# Antibody Fv substitutions against a DUF2513 protein

The target was a DUF2513 domain-containing protein from Oceanithermus sp., possibly a single domain of it.

Target sequence: MELDWELFNSILKRVESMPPGDWLQLDDPLEVEHALLLRDGGLVELLDVSTHDGKAVVIKRLTLQGHNYLNHIRNETVYRKLKEYVAQSGGRFAFDVILALAKKYALGLMS

Starting Fv: VH: EVQLVQSGPELKKPGASVKVSCKASGYTFTLSPMNWVRQAPGQGLEWMGWIYALLDSPTYADDFKGRFVFSLDTSVSTAYLQISSLKAEDTAVYYCERLLFGRNWGQGTLVTVSS VL: DIQVTQSPSSLSASVGDRVTITCITSTDIFSWFNWYQQKPGKVPKLLISGASRLKPGVPSRFSGSGSGTDFTLTISSLQPEDVATYYCLQDFSTPWTFGQGTKVEIK

Backbone model:
């Protein structure tokens, strides 16, 4: 399965839009796999509610790291530079590298 | 096989109450939220909200805060929609919909409110 | 609340025609967008989730496109069994919002 950077961002934005006390439920296979990777990367807290009948997750909230990442990519210049990096990678990127680059590009704009 | 079987049609007078049931089978009831969707005769679909056993309270769309109450009886895998102080504009088909593990709809329950 | 404006409200087309239905949202919802089909007297059926992902068992003549605020459902070659009302749904933010519906008929 190839990673979809825009799907990562879409899930994070969807979680950010939740009112307090709501959780995001996902059962689309592509969305579930990306959500589990976001949890592994420390960007969301989730509950894996999968059974032998199907895979599903419930995302409770963004972590501080998740909020920080979204704040970095909210800057249009940072977003565009990351988009260029992802395109040059041919869709083969490590999300840890994306997080590091988002911070780097954001700091570069401050100087 | 997943099934959502709703209670039969109801004919009510204004001011009465009704309780629509949605009995689920074929999956682990508590692990999926249950949506409620309204469709007035000849009209479009309207999201009412959901109830989820893993959360403390249901979520209601603004137009459905007050007279509309979602509840669960997990011992019989059944979701309920109760409508109090019925009004003529409450005349509609009410659907339950399972959100996770595939989208499955109940067959709908027609509630008719007329004087 | 996120407003969803669906057009047209109805259309009439011949078998084999390409049919296009459009929904526009009041704010950027990325791809948190769904298309439902409701045949007369039947319960709604989810055709497309995530703006473009066809659900299992849905014929390949159905496709969805768009992101942000503009979304399109396309039927590449209309068939008699496609006579239905089609609804879009945003599920980006509660309350979830359906479009008003598009009634598709055969000439």
């Amino acid at each position: 399965m190839e990673l979809d950077w825009e799907l990562f961002n879409s899930i994070l934005k969807r979680v950010e839009s939740m009112p307090p006390g709501d959780w995001l439920q996902l059962d689309d296979p592509l969305e579930v796999e990306h959500a589990l990777l976001l949890r592994d990367g420390g960007l969301v807290e989730l509950l894996d509610v999968s059974t032998h009948d199907g895979k599903a997750v419930v995302i409770k909230r963004l972590t501080l790291q998740g909020h920080n990442y979204l704040n970095h990519i909210r800057n249009e210049t940072v977003y565009r530079k990351l988009k260029e990096y992802v395109a040059q990678s041919g869709g083969r990127f490590a999300f840890d590298v994306i997080l590091a680059l988002a911070k780097k590009y954001a700091l570069g704009l401050m100087s | 096989e997943v099934q959502l079987v709703q209670s039969g049609p109801e004919l009510k007078k204004p001011g009465a109450s009704v309780k629509v049931s949605c009995k689920a089978s074929g999956y682990t009831f508590t692990l999926s939220p249950m949506n409620w969707v309204r469709q007035a005769p000849g009209q479009g679909l309207e999201w009412m909200g959901w109830i989820y056993a893993l959360l403390d309270s249901p979520t209601y769309a603004d137009d459905f805060k007050g007279r509309f109450v979602f509840s669960l009886d997990t011992s019989v895998s059944t979701a309920y929609l109760q409508i109090s102080s019925l009004k003529a504009e409450d005349t509609a088909v009410y659907y339950c919909e399972r959100l996770l593990f595939g989208r499955n709809w109940g067959q709908g329950t027609l509630v008719t409110v007329s004087s | 609340d996120i407003q969803v404006t669906q057009s047209p409200s109805s259309l009439s087309a011949s078998v084999g025609d390409r049919v296009t239905i459009t929904c526009i949202t009041s704010t950027d919802i990325f791809s948190w967008f769904n298309w439902y089909q409701q045949k007369p007297g039947k319960v709604p059926k989810l055709l497309i989730s995530g703006a473009s992902r066809l659900k299992p068992g849905v014929p390949s003549r159905f496709s969805g496109s768009g992101s942000g605020t503009d979304f399109t459902l396309t039927i590449s070659s209309l068939q008699p069994e496609d006579v239905a009302t089609y609804y879009c749904l945003q599920d980006f933010s509660t309350p979830w919002t359906f479009g008003q519906g598009t009634k598709v008929e055969i000439k």

The site combined a helical face around Ser10 and Arg14, a stretch from Asp22 to Glu31, and the region from Val49 to Val58. Binder residues are marked HC (heavy chain) or LC (light chain), and unmarked residues belong to the target. Numbering runs sequentially along each chain. All structures and binding outcomes were computed, and none was tested experimentally.

## HC F101W and LC R53T

HC Phe101 packed on Ala56 and hydrogen-bonded through its backbone to Asp27, while LC Arg53 formed salt bridges with Asp28 and Glu31. Carrying both substitutions, the binder was predicted to attach less firmly. No reliable pose emerged. Lost charge pairing or the larger ring could have been responsible.

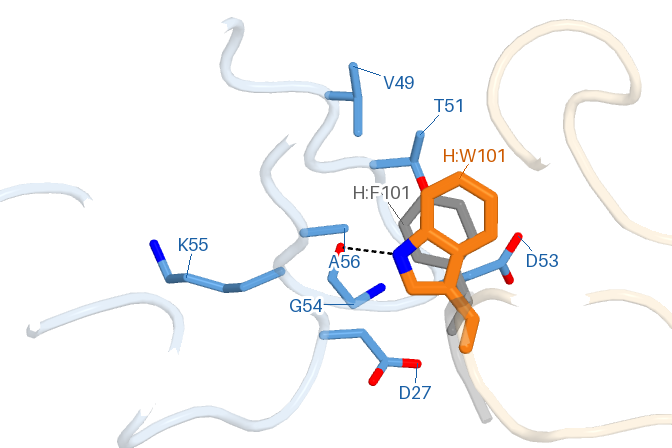
HC F101W near Asp27 and Ala56, with the old side chain gray, the new one orange and target residues blue. Throughout, dashed lines are the polar contacts of just the one model drawn; the description keeps to bonds found in a majority of the models.

## LC D91G and LC F92L

In CDR-L3, the backbone of LC Asp91 bonded to Arg14, and LC Phe92 lay against Lys13, Arg14 and Ser17. Relative to the starting design, the pair sharply lowered predicted affinity. The complex could not be modelled confidently. Glycine may have loosened the loop, or leucine covered the helix less well.

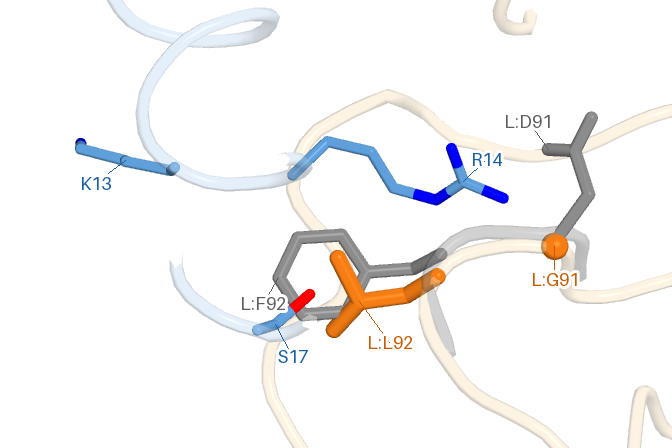
LC D91G and F92L beside Lys13, Arg14 and Ser17.

## HC Y52L and LC S93N

HC Tyr52 rested on Gln25 and Val58, whereas LC Ser93 only grazed Ser17. In simulations, this variant bound far less favorably than the starting design. Its placement was uncertain, but losing a flat ring against the target's strands was a plausible cause.

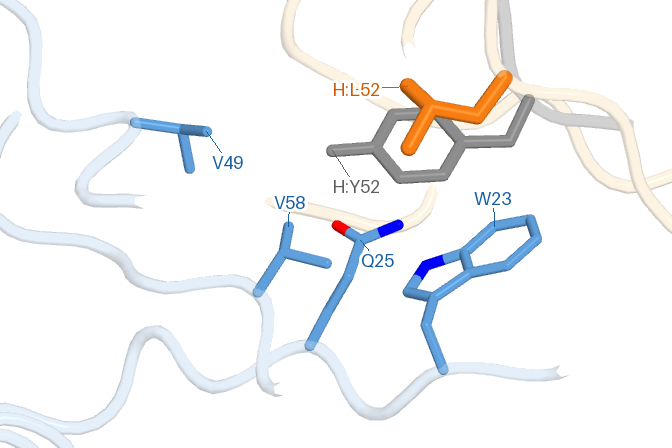
HC Y52L with Trp23, Gln25 and Val58.

## LC F30L and LC W32F

LC Phe30 touched Lys13. LC Trp32 hydrogen-bonded to Ser10 and packed across Ile11, Arg14, Leu24, Leu26 and Glu31. With both replaced, the binder was expected to attach much less firmly. No dependable pose was found. Phenylalanine lacks tryptophan's breadth and ring NH, which may have mattered.

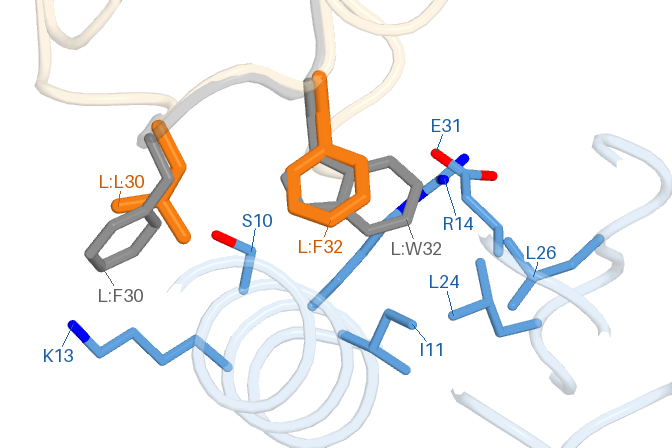
LC F30L and W32F among Ser10, Lys13, Arg14 and Leu26.

## HC F101Y and LC F30Q

These substitutions replaced HC Phe101, at Asp27 and Ala56, and LC Phe30, at Lys13. Together they lowered computed affinity from the starting level. Both added polarity where a nonpolar ring had packed, a possible cost that could not be checked without a trustworthy pose.

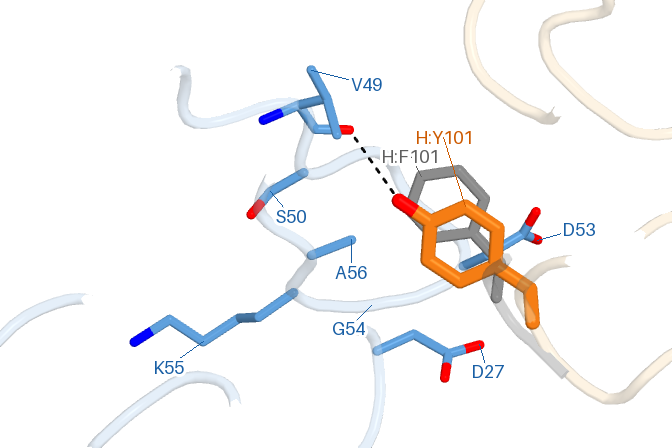
HC F101Y near Asp27, Lys55 and Ala56.

## HC L100F and LC F92Y

HC Leu100 sat against Gln25, Leu26 and Asp27, and LC Phe92 against Lys13, Arg14 and Ser17. The modelled variant bound less favorably than the starting design. Both side chains grew, but the pose was too uncertain to show whether either crowded the target.

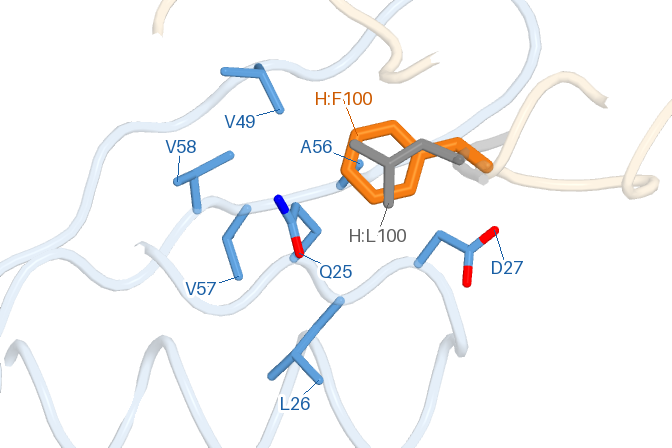
HC L100F beside Gln25, Leu26 and Asp27.

## HC L55P and LC F30Y

HC Leu55 packed on Trp23, and LC Phe30 on Lys13. Carrying this pair, the binder was predicted to attach more firmly, and it became the best design so far.

LC Tyr30 stayed on Lys13, HC Pro55 only brushed Gly21, and HC Tyr52 shifted from Gln25 to Trp23. These contacts did not clearly explain the gain, although proline may have stiffened CDR-H2.

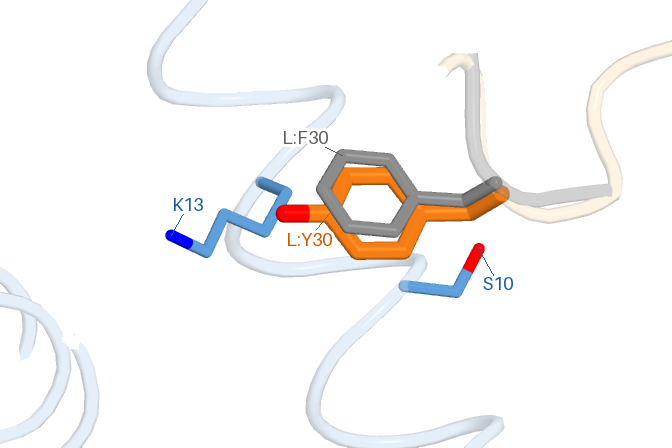
LC F30Y with Ser10 and Lys13.

## HC L31K and HC P33Y

In CDR-H1, HC Leu31 made only glancing contact with Val49 and Thr51, while HC Pro33 packed on Gln25. Against the best design so far, the substitutions raised predicted affinity, and both were kept.

Both new residues bonded to Gln25 through their backbones. HC Lys31 also packed on Val49 and bonded to the Ser50 backbone, and HC Tyr33 bonded to the Trp23 backbone. Nearby, HC Trp50 gained contact with Met18 and Asp22, though LC Phe92 lost its bond to Arg14. The new hydrogen bonds probably anchored the loop, helped by removing proline, which has no backbone NH to donate.

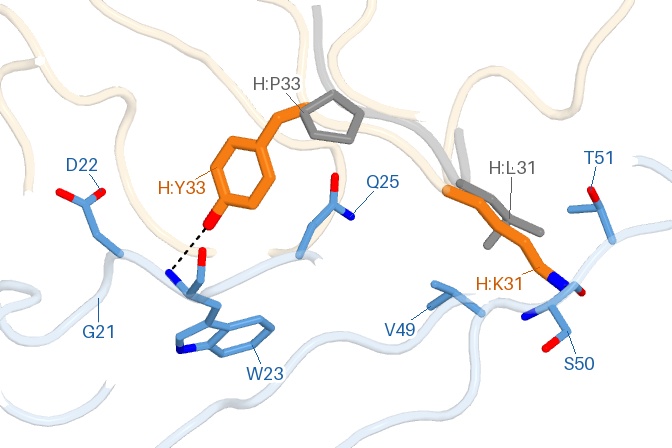
HC L31K and P33Y around Trp23, Gln25, Val49 and Ser50.

## HC T59Y and HC F101I

HC Thr59 hydrogen-bonded to Asp22, and HC Phe101 by now covered Asp27 and Asp53 through Ala56. In simulations, the variant bound far less favorably than the best design so far.

HC Tyr59 made no lasting contact. HC Ile101 retained the backbone bond to Asp27 but stopped packing on it and on Lys55. CDR-H1 also lost hydrogen bonds, suggesting that the disruption spread.

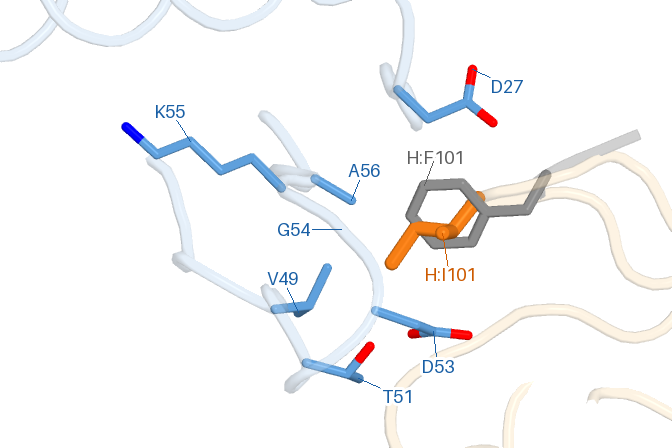
HC F101I with Asp27 and the Asp53 to Ala56 loop.

## HC L100F and LC W32Y

HC Leu100 touched Gln25, Asp27 and Ala56, while LC Trp32 spanned Ser10, Ile11, Arg14, Leu26 and Glu31. With these substitutions, the binder was expected to hold much less firmly than the best design so far.

LC Tyr32 kept a bond to Ser10 but no longer reached Ile11, Leu26 or Glu31. HC Phe100 added contact with Leu26 and Val49, yet CDR-H1 lost its bonds to Trp23 and Gln25. The extra bulk may have displaced that loop.

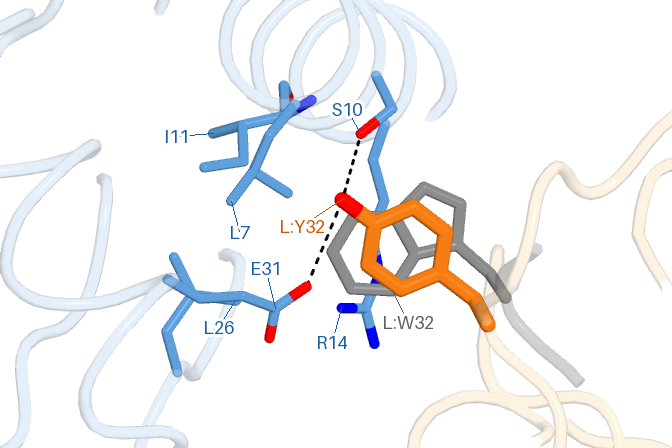
LC W32Y among Ser10, Ile11, Arg14 and Leu26.

## HC Y33M and LC W32D

HC Tyr33 bonded to Trp23 and Gln25, and LC Trp32 packed from Ser10 across to Glu31. Replacing both greatly lowered predicted affinity relative to the best design so far. No convincing pose remained. Methionine lacks tyrosine's hydroxyl, and aspartate would probably suit Ile11 and Leu26 poorly.

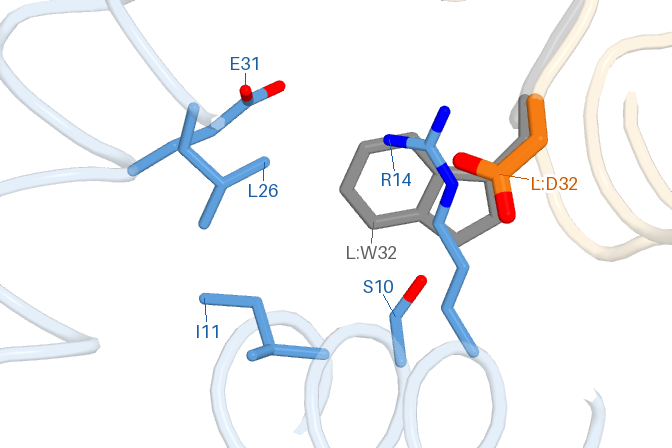
LC W32D overlaid on the earlier design's pose, near Ile11, Arg14 and Leu26.

## LC Y30R and LC R53S

LC Tyr30 lay on Lys13, and LC Arg53 paired with Asp28 and Glu31. The simulated variant bound far less favorably than the best design so far and had no well-defined pose. Charge offered a likely explanation, since arginine was added near basic Lys13 and Arg14 and removed from the acidic patch.

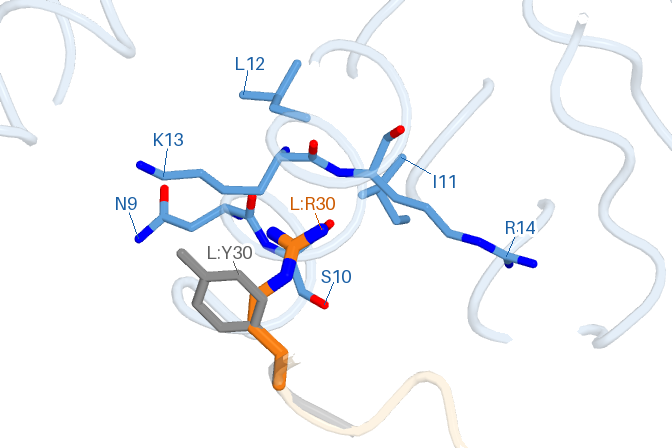
LC Y30R overlaid on the earlier design's pose, near Ser10, Lys13 and Arg14.

## HC Y52F and LC S31R

HC Tyr52 packed on Trp23, while LC Ser31 had no persistent target contact. Carrying both substitutions, the binder was predicted to attach more firmly, making it the best design so far.

HC Phe52 touched Val58 as well as Trp23, so dropping the hydroxyl may have suited this nonpolar patch. LC Arg31 made no steady contact but could have acted indirectly: LC Tyr30 moved from Lys13 to Glu6 and Leu7, and LC Trp32 gained Leu7 while losing its bond to the Ser10 backbone.

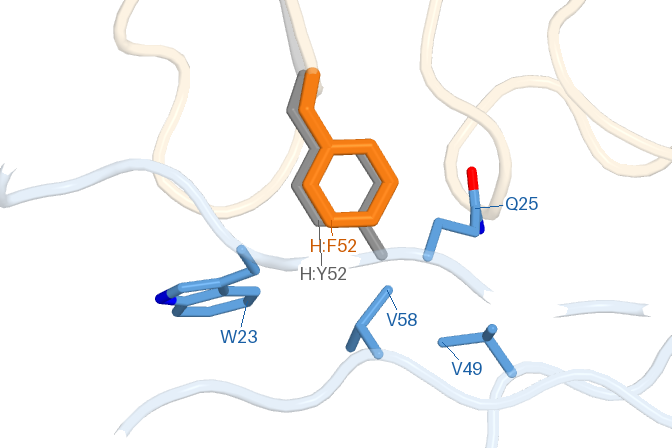
HC Y52F with Trp23, Gln25 and Val58.

## HC Y27I and HC L100V

HC Tyr27 skimmed His52 and Asp53, and HC Leu100 packed on Gln25, Asp27 and Ala56. With the best design so far as the baseline, the pair markedly lowered computed affinity.

HC Ile27 only grazed Asp53, and HC Val100 fell short of Ala56. HC Lys31 also lost Ser50 and Thr51, suggesting that the smaller residues supported CDR-H1 less well.

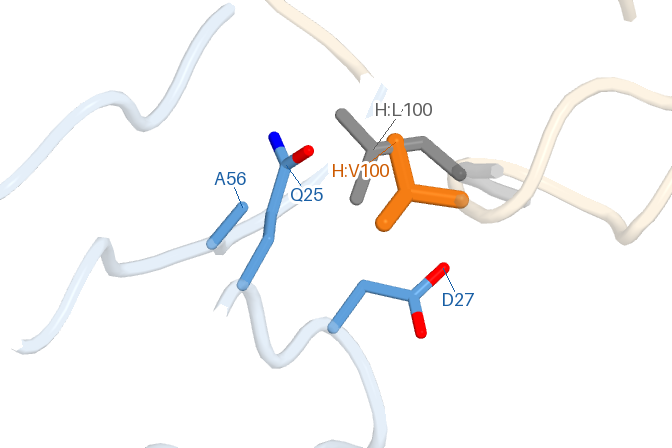
HC L100V beside Gln25, Asp27 and Ala56.

## LC F92Y and LC S93T

LC Phe92 packed on Lys13, Arg14 and Ser17, and LC Ser93 lightly touched Ser17. In simulations, this variant bound about as favorably as the best design so far, and it was not kept.

LC Tyr92 hydrogen-bonded to Lys13 and Arg14 but packed only on Arg14, while LC Thr93 bonded to and packed on Ser17. The added bonds may simply have offset the ring's reduced packing.

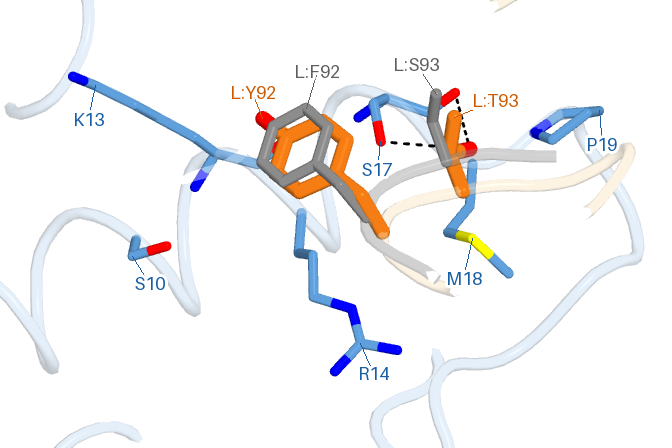
LC F92Y and S93T with Lys13, Arg14 and Ser17.

## The resulting design

The best design overall carried HC L31K, P33Y, Y52F and L55P with LC F30Y and S31R. Its interface was modelled confidently, and its predicted binding was far better than at the start.

Final Fv: VH: EVQLVQSGPELKKPGASVKVSCKASGYTFTKSYMNWVRQAPGQGLEWMGWIFALPDSPTYADDFKGRFVFSLDTSVSTAYLQISSLKAEDTAVYYCERLLFGRNWGQGTLVTVSS VL: DIQVTQSPSSLSASVGDRVTITCITSTDIYRWFNWYQQKPGKVPKLLISGASRLKPGVPSRFSGSGSGTDFTLTISSLQPEDVATYYCLQDFSTPWTFGQGTKVEIK

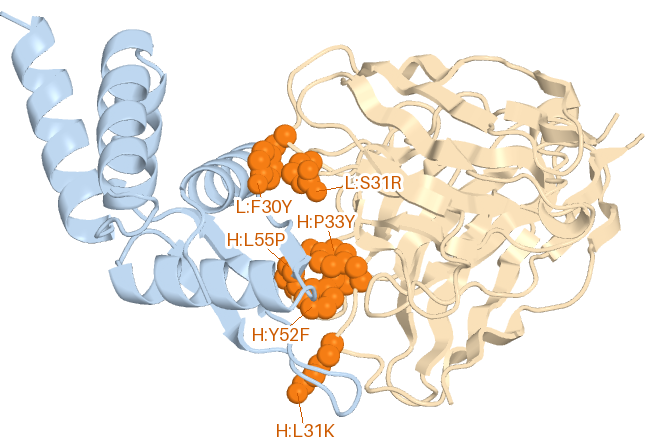
The final complex, with the target pale blue, the binder pale orange and substituted side chains as orange spheres.

## What the target wanted

Because substitutions came in pairs, preferences at single positions remained inferences. On the helical face, the predictions favored broad aromatics: LC Trp32 above all, flanked by LC Tyr30 and a ring at LC position 92. The acidic Asp28 and Glu31 favored the positive charge of LC Arg53.

Around Asp22 to Gln25, the models favored hydrogen bonding from HC Lys31, Tyr33, Trp50 and Thr59, with nonpolar HC Phe52 and Pro55 against Trp23. Near Asp27 and Ala56, they favored HC Leu100 and Phe101, as both larger and smaller replacements appeared only in weaker variants.

The predictions argued against shrinking LC Trp32, neutralizing LC Arg53, giving up the ring at LC position 30 or HC position 52, and adding contacts at the expense of the CDR-H1 hydrogen bonds.